The binder, a nanobody, covers a patch of helices and adjoining loops on an Rrf2 family transcriptional regulator from Bacteroidia, where charged and polar side chains mix with hydrophobic ones. All structures and effects on binding here are model predictions, untested by any assay.

Target: MKISTRTRYGLRAMIEIAGAKPDSGVFQKDIAASQSLSVKYLDHIIQALKTARLISNAKGKKSGYILTRKPSEITIFDIHRAFEPGICVVECISGNYHCDLSEGCQASGFWKQLNNLIYNYFNSITLDDLIHGRVTFEDESFSGEASRQKA

Starting nanobody: QVQLVESGGGLVQPGGSLRLSCAASGFSIDSAPMGWYRQAPGKQRELVARFVKNIPTLYADSVKGRFTISGDNAKNTVYLQMNSLKPEDTAVYYCNAMGRTGGYTGLPIHYWGQGTQVTVSS

Residues are numbered sequentially along each chain, without an antibody numbering scheme. Mutations are always in the binder, and each candidate is compared with the parent, the best design so far.

## Candidate 1

Q: What does Ile55Tyr/Thr105Ile do?

A: Predicted affinity decreases sharply. In the parent, CDR2's Ile55 rests against target Leu117 and Tyr121, while the backbone of CDR3's Thr105 hydrogen-bonds to target Arg81. The candidate has no reliable pose. Tyrosine may be too bulky, but either mutation could be responsible.

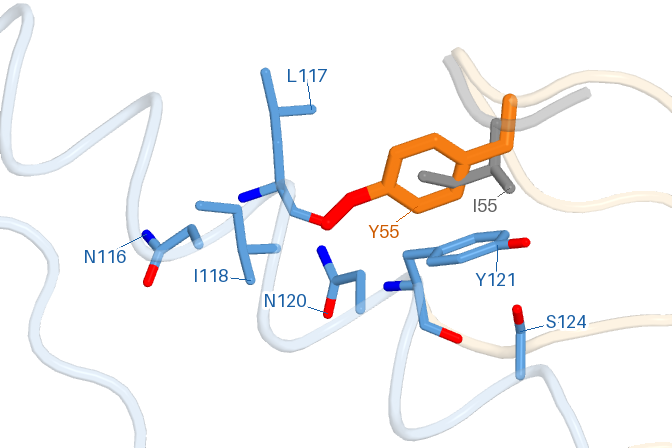
Ile55Tyr near Leu117 and Tyr121, with the old side chain gray, the new one orange and target residues blue. The close-ups each come from a single predicted structure, whose polar contacts are dashed; the text goes by what most predictions agree on, which may be fewer bonds.

## Candidate 2

Q: How does Arg100Leu/Pro108Trp fare?

A: It is far inferior by the score. CDR3's Arg100 forms a salt bridge with target Asp78 and hydrogen bonds with Thr75 and Asn123, despite the like charge of target Arg81 nearby. Leucine's side chain can do neither. Tryptophan also adds bulk where Pro108 meets target Glu73 and Asp78. No dependable pose emerges.

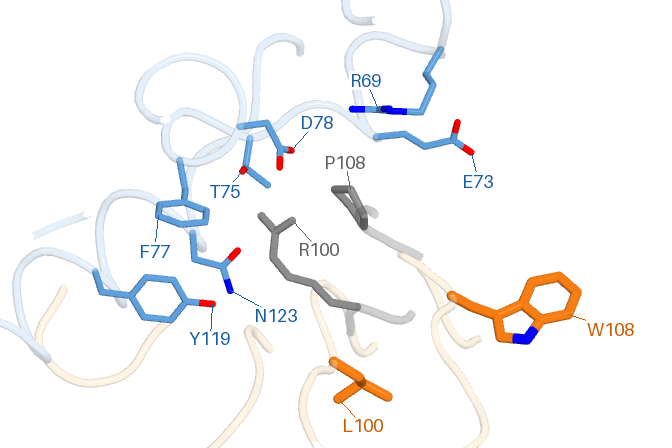
Arg100Leu/Pro108Trp laid onto the parent's pose, near Glu73, Thr75 and Asp78.

## Candidate 3

Q: What follows from Leu58Ser/Arg100Leu?

A: The modelled interface deteriorates greatly, leaving the pose uncertain. Arg100's polar bonding is again removed, and serine probably cannot replace the hydrophobic contact between CDR2's Leu58 and target Ile125.

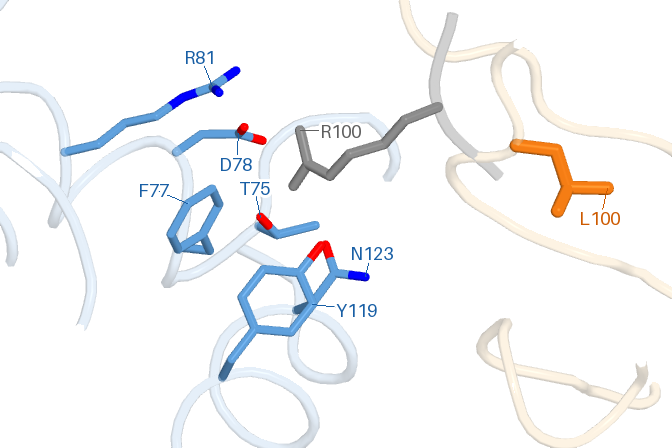
Arg100Leu laid onto the parent's pose, near Thr75, Asp78 and Asn123.

## Candidate 4

Q: What about Met98Arg/Arg100Tyr?

A: This pair is much less likely to bind, by the model, which cannot place it reliably. CDR3's Met98 lies against target Thr126. An arginine there apparently cannot stand in for the one at 100, where tyrosine offers no charge to target Asp78.

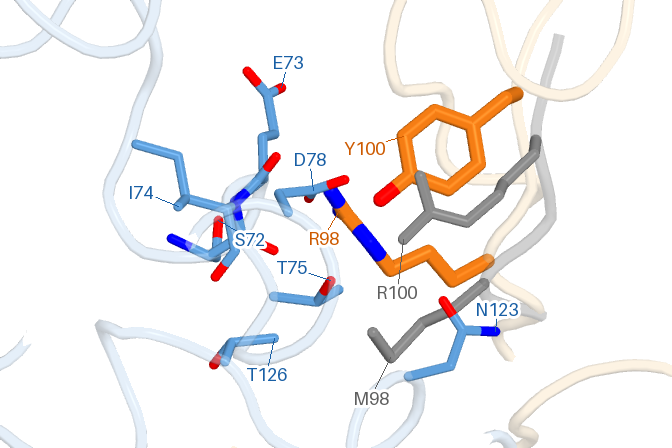
Met98Arg/Arg100Tyr laid onto the parent's pose, near Asp78 and Thr126.

## Candidate 5

Q: What does Ile55Leu/Leu107Asp change?

A: It is predicted to impair binding. Leucine branches differently from Ile55, which may alter the fit against target Leu117 and Tyr121. CDR3's Leu107 only grazes target Arg69; aspartate could in principle pair with that charge, but the pose is too uncertain to tell.

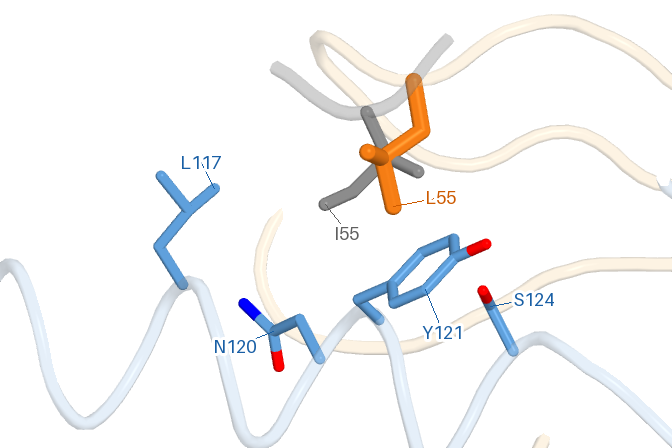
Ile55Leu near Leu117 and Tyr121.

## Candidate 6

Q: How does Arg50Gly/Leu107Phe compare?

A: Predicted affinity decreases steeply, with no settled pose. CDR2's Arg50 makes a salt bridge to target Asp129 and a hydrogen bond to the backbone of Ser124. Glycine forfeits both, a likelier cause than the ring added at the peripheral position 107.

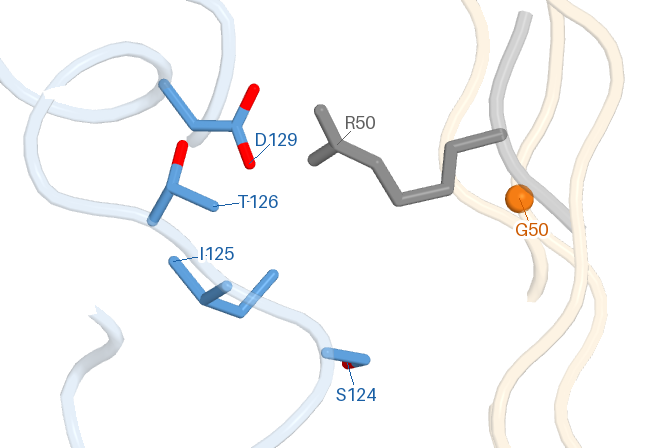
Arg50Gly near Ser124 and Asp129.

## Candidate 7

Q: What comes of Tyr104Val/Gly106Ser?

A: The score is about level, and the parent stays. In CDR3, Val104 keeps tyrosine's packing against target Phe77 and Tyr119, suggesting the ring is dispensable. Both positions lose their backbone hydrogen bonds to target Arg81, and Ser106 only brushes Asp78.

Binder Pro108 also leaves target Glu73 and Asp78, while binder Pro33, Val52 and Leu107 gain contact with target Asn123, Asn120 and Arg69, respectively. Gains and losses may cancel.

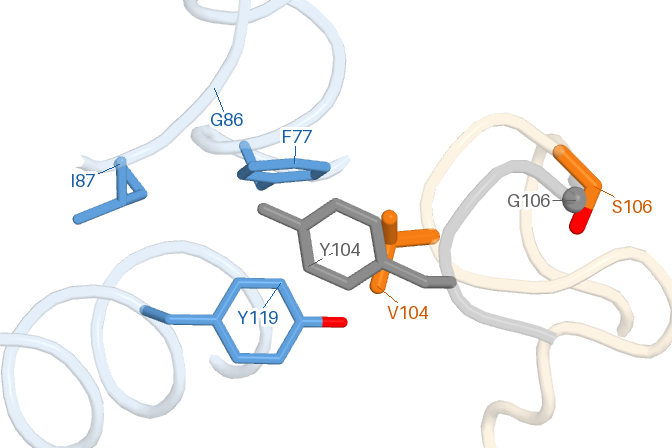
Tyr104Val/Gly106Ser, with Phe77 and Tyr119 drawn.

## Candidate 8

Q: What is the effect of Arg50Thr/Leu58Phe?

A: The candidate is markedly inferior by the score, and its placement is unresolved. Threonine is short and uncharged, so it cannot reproduce Arg50's salt bridge to target Asp129. Phenylalanine might also crowd target Ile125.

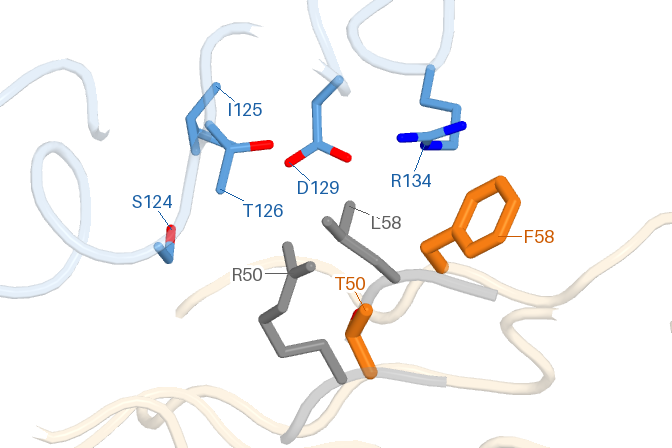
Arg50Thr/Leu58Phe near Ile125 and Asp129.

## Candidate 9

Q: Where does Val52Leu/Tyr104Pro lead?

A: The modelled interface improves, and this becomes the parent. In CDR2, Val52 touched target Ser124; the longer Leu52 meets Asn120 instead. Pro104 gives up tyrosine's packing and its backbone bond to target Arg81, but makes a backbone hydrogen bond to Tyr119. Binder Ile55 loses contact with target Leu117.

Leucine's reach or proline's stiffening of the loop could explain the gain; the pair does not separate them.

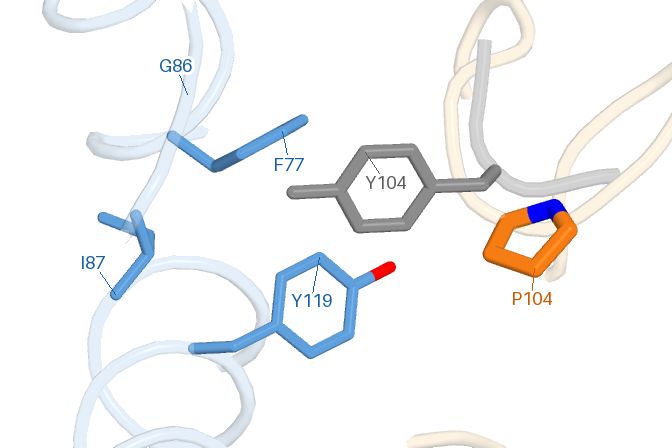
Tyr104Pro near Phe77 and Tyr119.

## Candidate 10

Q: How does the new parent respond to Leu52Arg/Leu107Trp?

A: Predicted affinity decreases greatly, and no trustworthy pose remains. Arginine puts a long, charged chain where Leu52 sits against target Asn120, perhaps disrupting the fit. Leu107 has no steady target contact, so tryptophan's part is unclear.

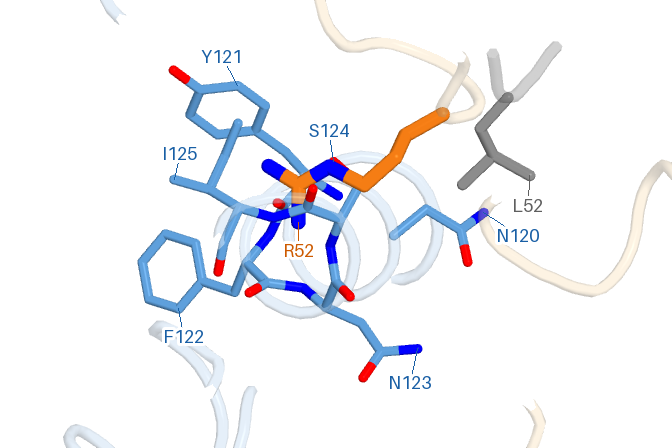
Leu52Arg laid onto the parent's pose, near Asn120 and Ser124.

## Candidate 11

Q: What happens with Arg50Lys/Leu52Arg?

A: The pair is predicted to impair binding severely, with no clear pose. Lysine keeps the charge but may not span target Asp129 and the Ser124 backbone as arginine's forked tip does. Leu52Arg, shared with the previous candidate, could also account for the drop.

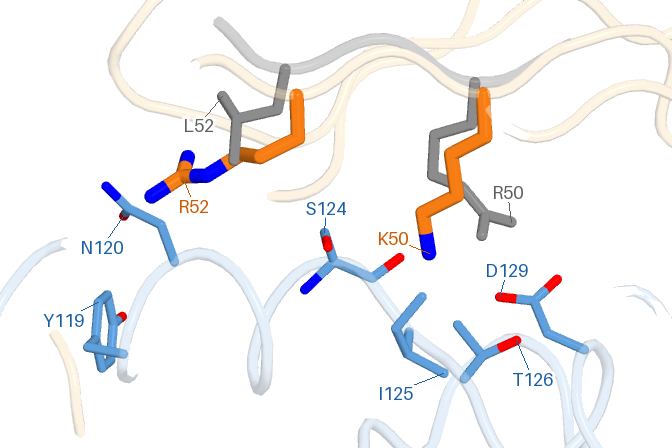
Arg50Lys/Leu52Arg laid onto the parent's pose, near Asn120, Ser124 and Asp129.

## Candidate 12

Q: And Ile55Phe/His110Tyr?

A: By the model, it is far less likely to bind. Ile55 now lies against target Asn120 and Tyr121. CDR3's His110 hydrogen-bonds to the backbone of target Ser72 and touches Glu73. Larger rings may not fit these spots, though the pose is too doubtful to show a clash.

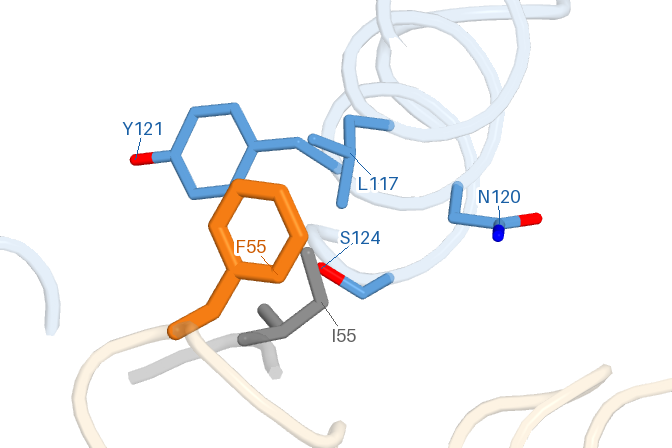
Ile55Phe near Asn120 and Tyr121.

## Candidate 13

Q: What results from Arg100Lys/Leu107Val?

A: It is inferior by the score. Lys100 keeps the salt bridge to target Asp78 and the hydrogen bond to Asn123, but loses the bond to Thr75 and the packing against Phe77 that arginine has in this parent. Position 107 has no steady contact before or after. Charge therefore seems to be only part of arginine's contribution.

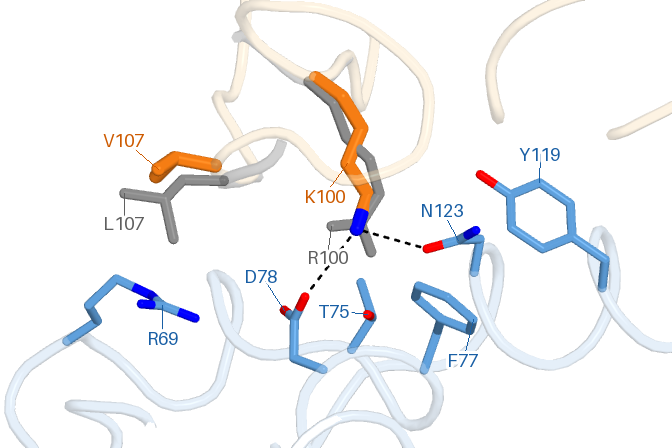
Arg100Lys/Leu107Val near Arg69, Thr75, Asp78 and Asn123.

## Candidate 14

Q: How does Pro33Ser/Arg100Thr perform?

A: The modelled interface deteriorates badly and cannot be placed with confidence. CDR1's Pro33 rests on target Ser124, and serine may loosen that loop. Thr100 lacks the length and charge to replace arginine at target Asp78.

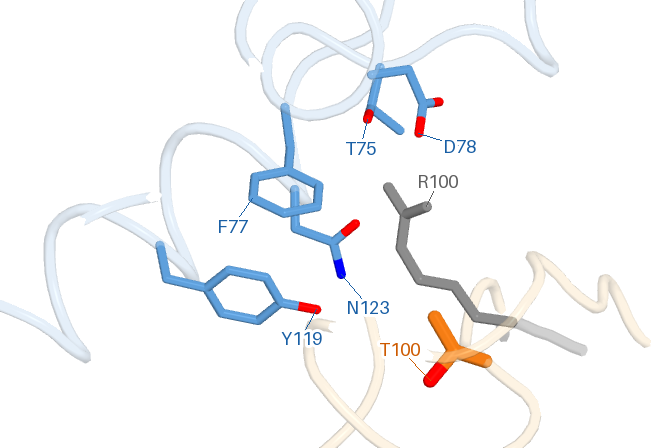
Arg100Thr laid onto the parent's pose, near Thr75, Asp78 and Asn123.

## Candidate 15

Q: What does Pro33Asp/Pro104Arg bring?

A: A large decrease in predicted affinity, with no reliable pose. Charged, more flexible residues replace Pro33, beside target Ser124, and Pro104, whose backbone bonds to target Tyr119. Position 104 accommodates tyrosine and valine too, so the added charges or the change at 33 may matter more than its lost rigidity.

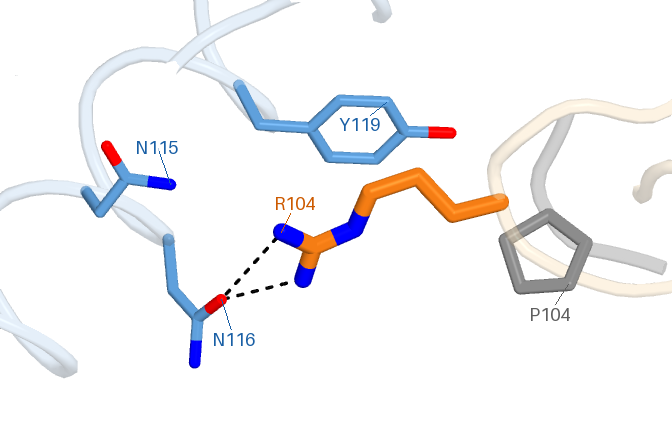
Pro104Arg near Asn116 and Tyr119.

## Candidate 16

Q: How does Arg100Tyr/His110Lys turn out?

A: Binding is much less likely, by the model, and the pose is undetermined. Tyrosine again removes the salt bridge to target Asp78. Lys110 might attract target Glu73, but could sacrifice histidine's hydrogen bond to the Ser72 backbone.

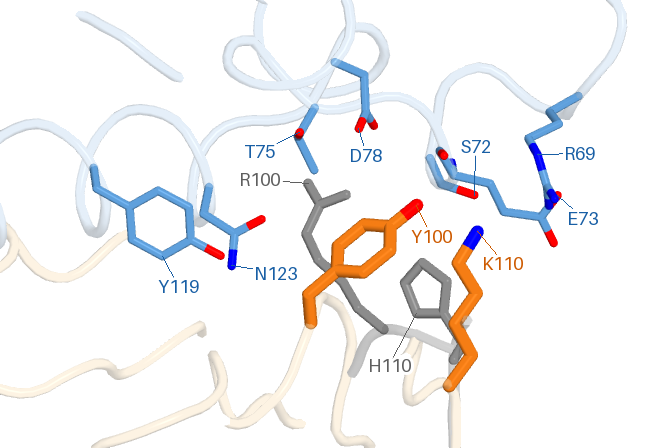
Arg100Tyr/His110Lys laid onto the parent's pose, near Ser72, Glu73 and Asp78.

## Candidate 17

Q: What does Leu58Ile/Pro108Leu do?

A: Predicted affinity increases, and both mutations are kept. Ile58 retains contact with target Ile125 while trading Asp129 for Arg134. Leu108 lies against target Glu73 and Thr75, whereas proline touched Asp78. Binder Thr105 also gains packing against target Phe77. Aliphatic side chains can cover the carbon portions of polar residues, which may help here, though neither mutation is tested alone.

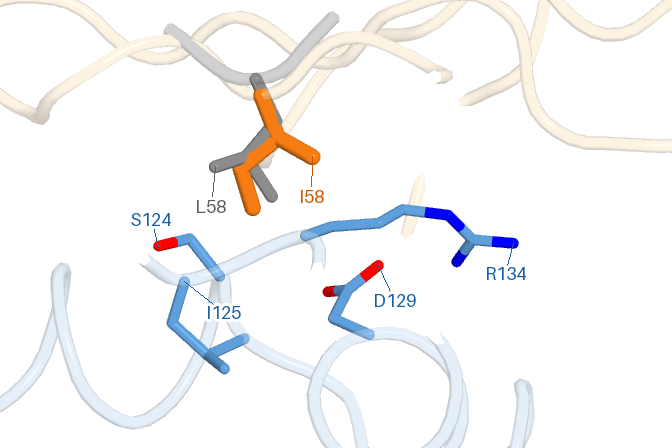
Leu58Ile near Ile125, Asp129 and Arg134.

## The final design

Candidate 17 is the best overall, carrying Val52Leu/Leu58Ile/Tyr104Pro/Pro108Leu. It is far superior to the start by the score, and its predicted interface is moderately confident.

Final nanobody: QVQLVESGGGLVQPGGSLRLSCAASGFSIDSAPMGWYRQAPGKQRELVARFLKNIPTIYADSVKGRFTISGDNAKNTVYLQMNSLKPEDTAVYYCNAMGRTGGPTGLLIHYWGQGTQVTVSS

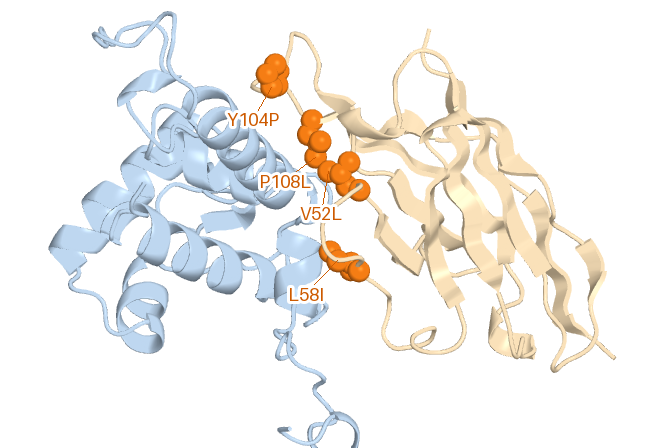
The final complex, with the target pale blue, the binder pale orange and side chains that differ from the start as orange spheres.

## What this target wants

The predictions favor arginine at binder positions 50 and 100. Arg50 engages target Asp129 and the Ser124 backbone; Arg100 engages target Asp78, Thr75 and Asn123. Every candidate replacing either fares worse, even with lysine, although each also carries another mutation.

Around them, the model favors medium-sized aliphatic side chains: Leu52 and Ile55 by target Asn120 and Tyr121, Ile58 by target Ile125 and Arg134, and Leu108 by target Glu73 and Thr75. Pro104 suits target Tyr119, and His110 supplies a hydrogen bond to the target's Ser72 backbone. Binder Pro33, Met98, Thr105 and framework Leu47 complete the packing, while position 107 makes little contact.

Beyond keeping both arginines, the predictions argue against aromatic rings at 55, 58 and 108, and added charge at 33 and 52. These cautions are tentative, since all come from paired mutations.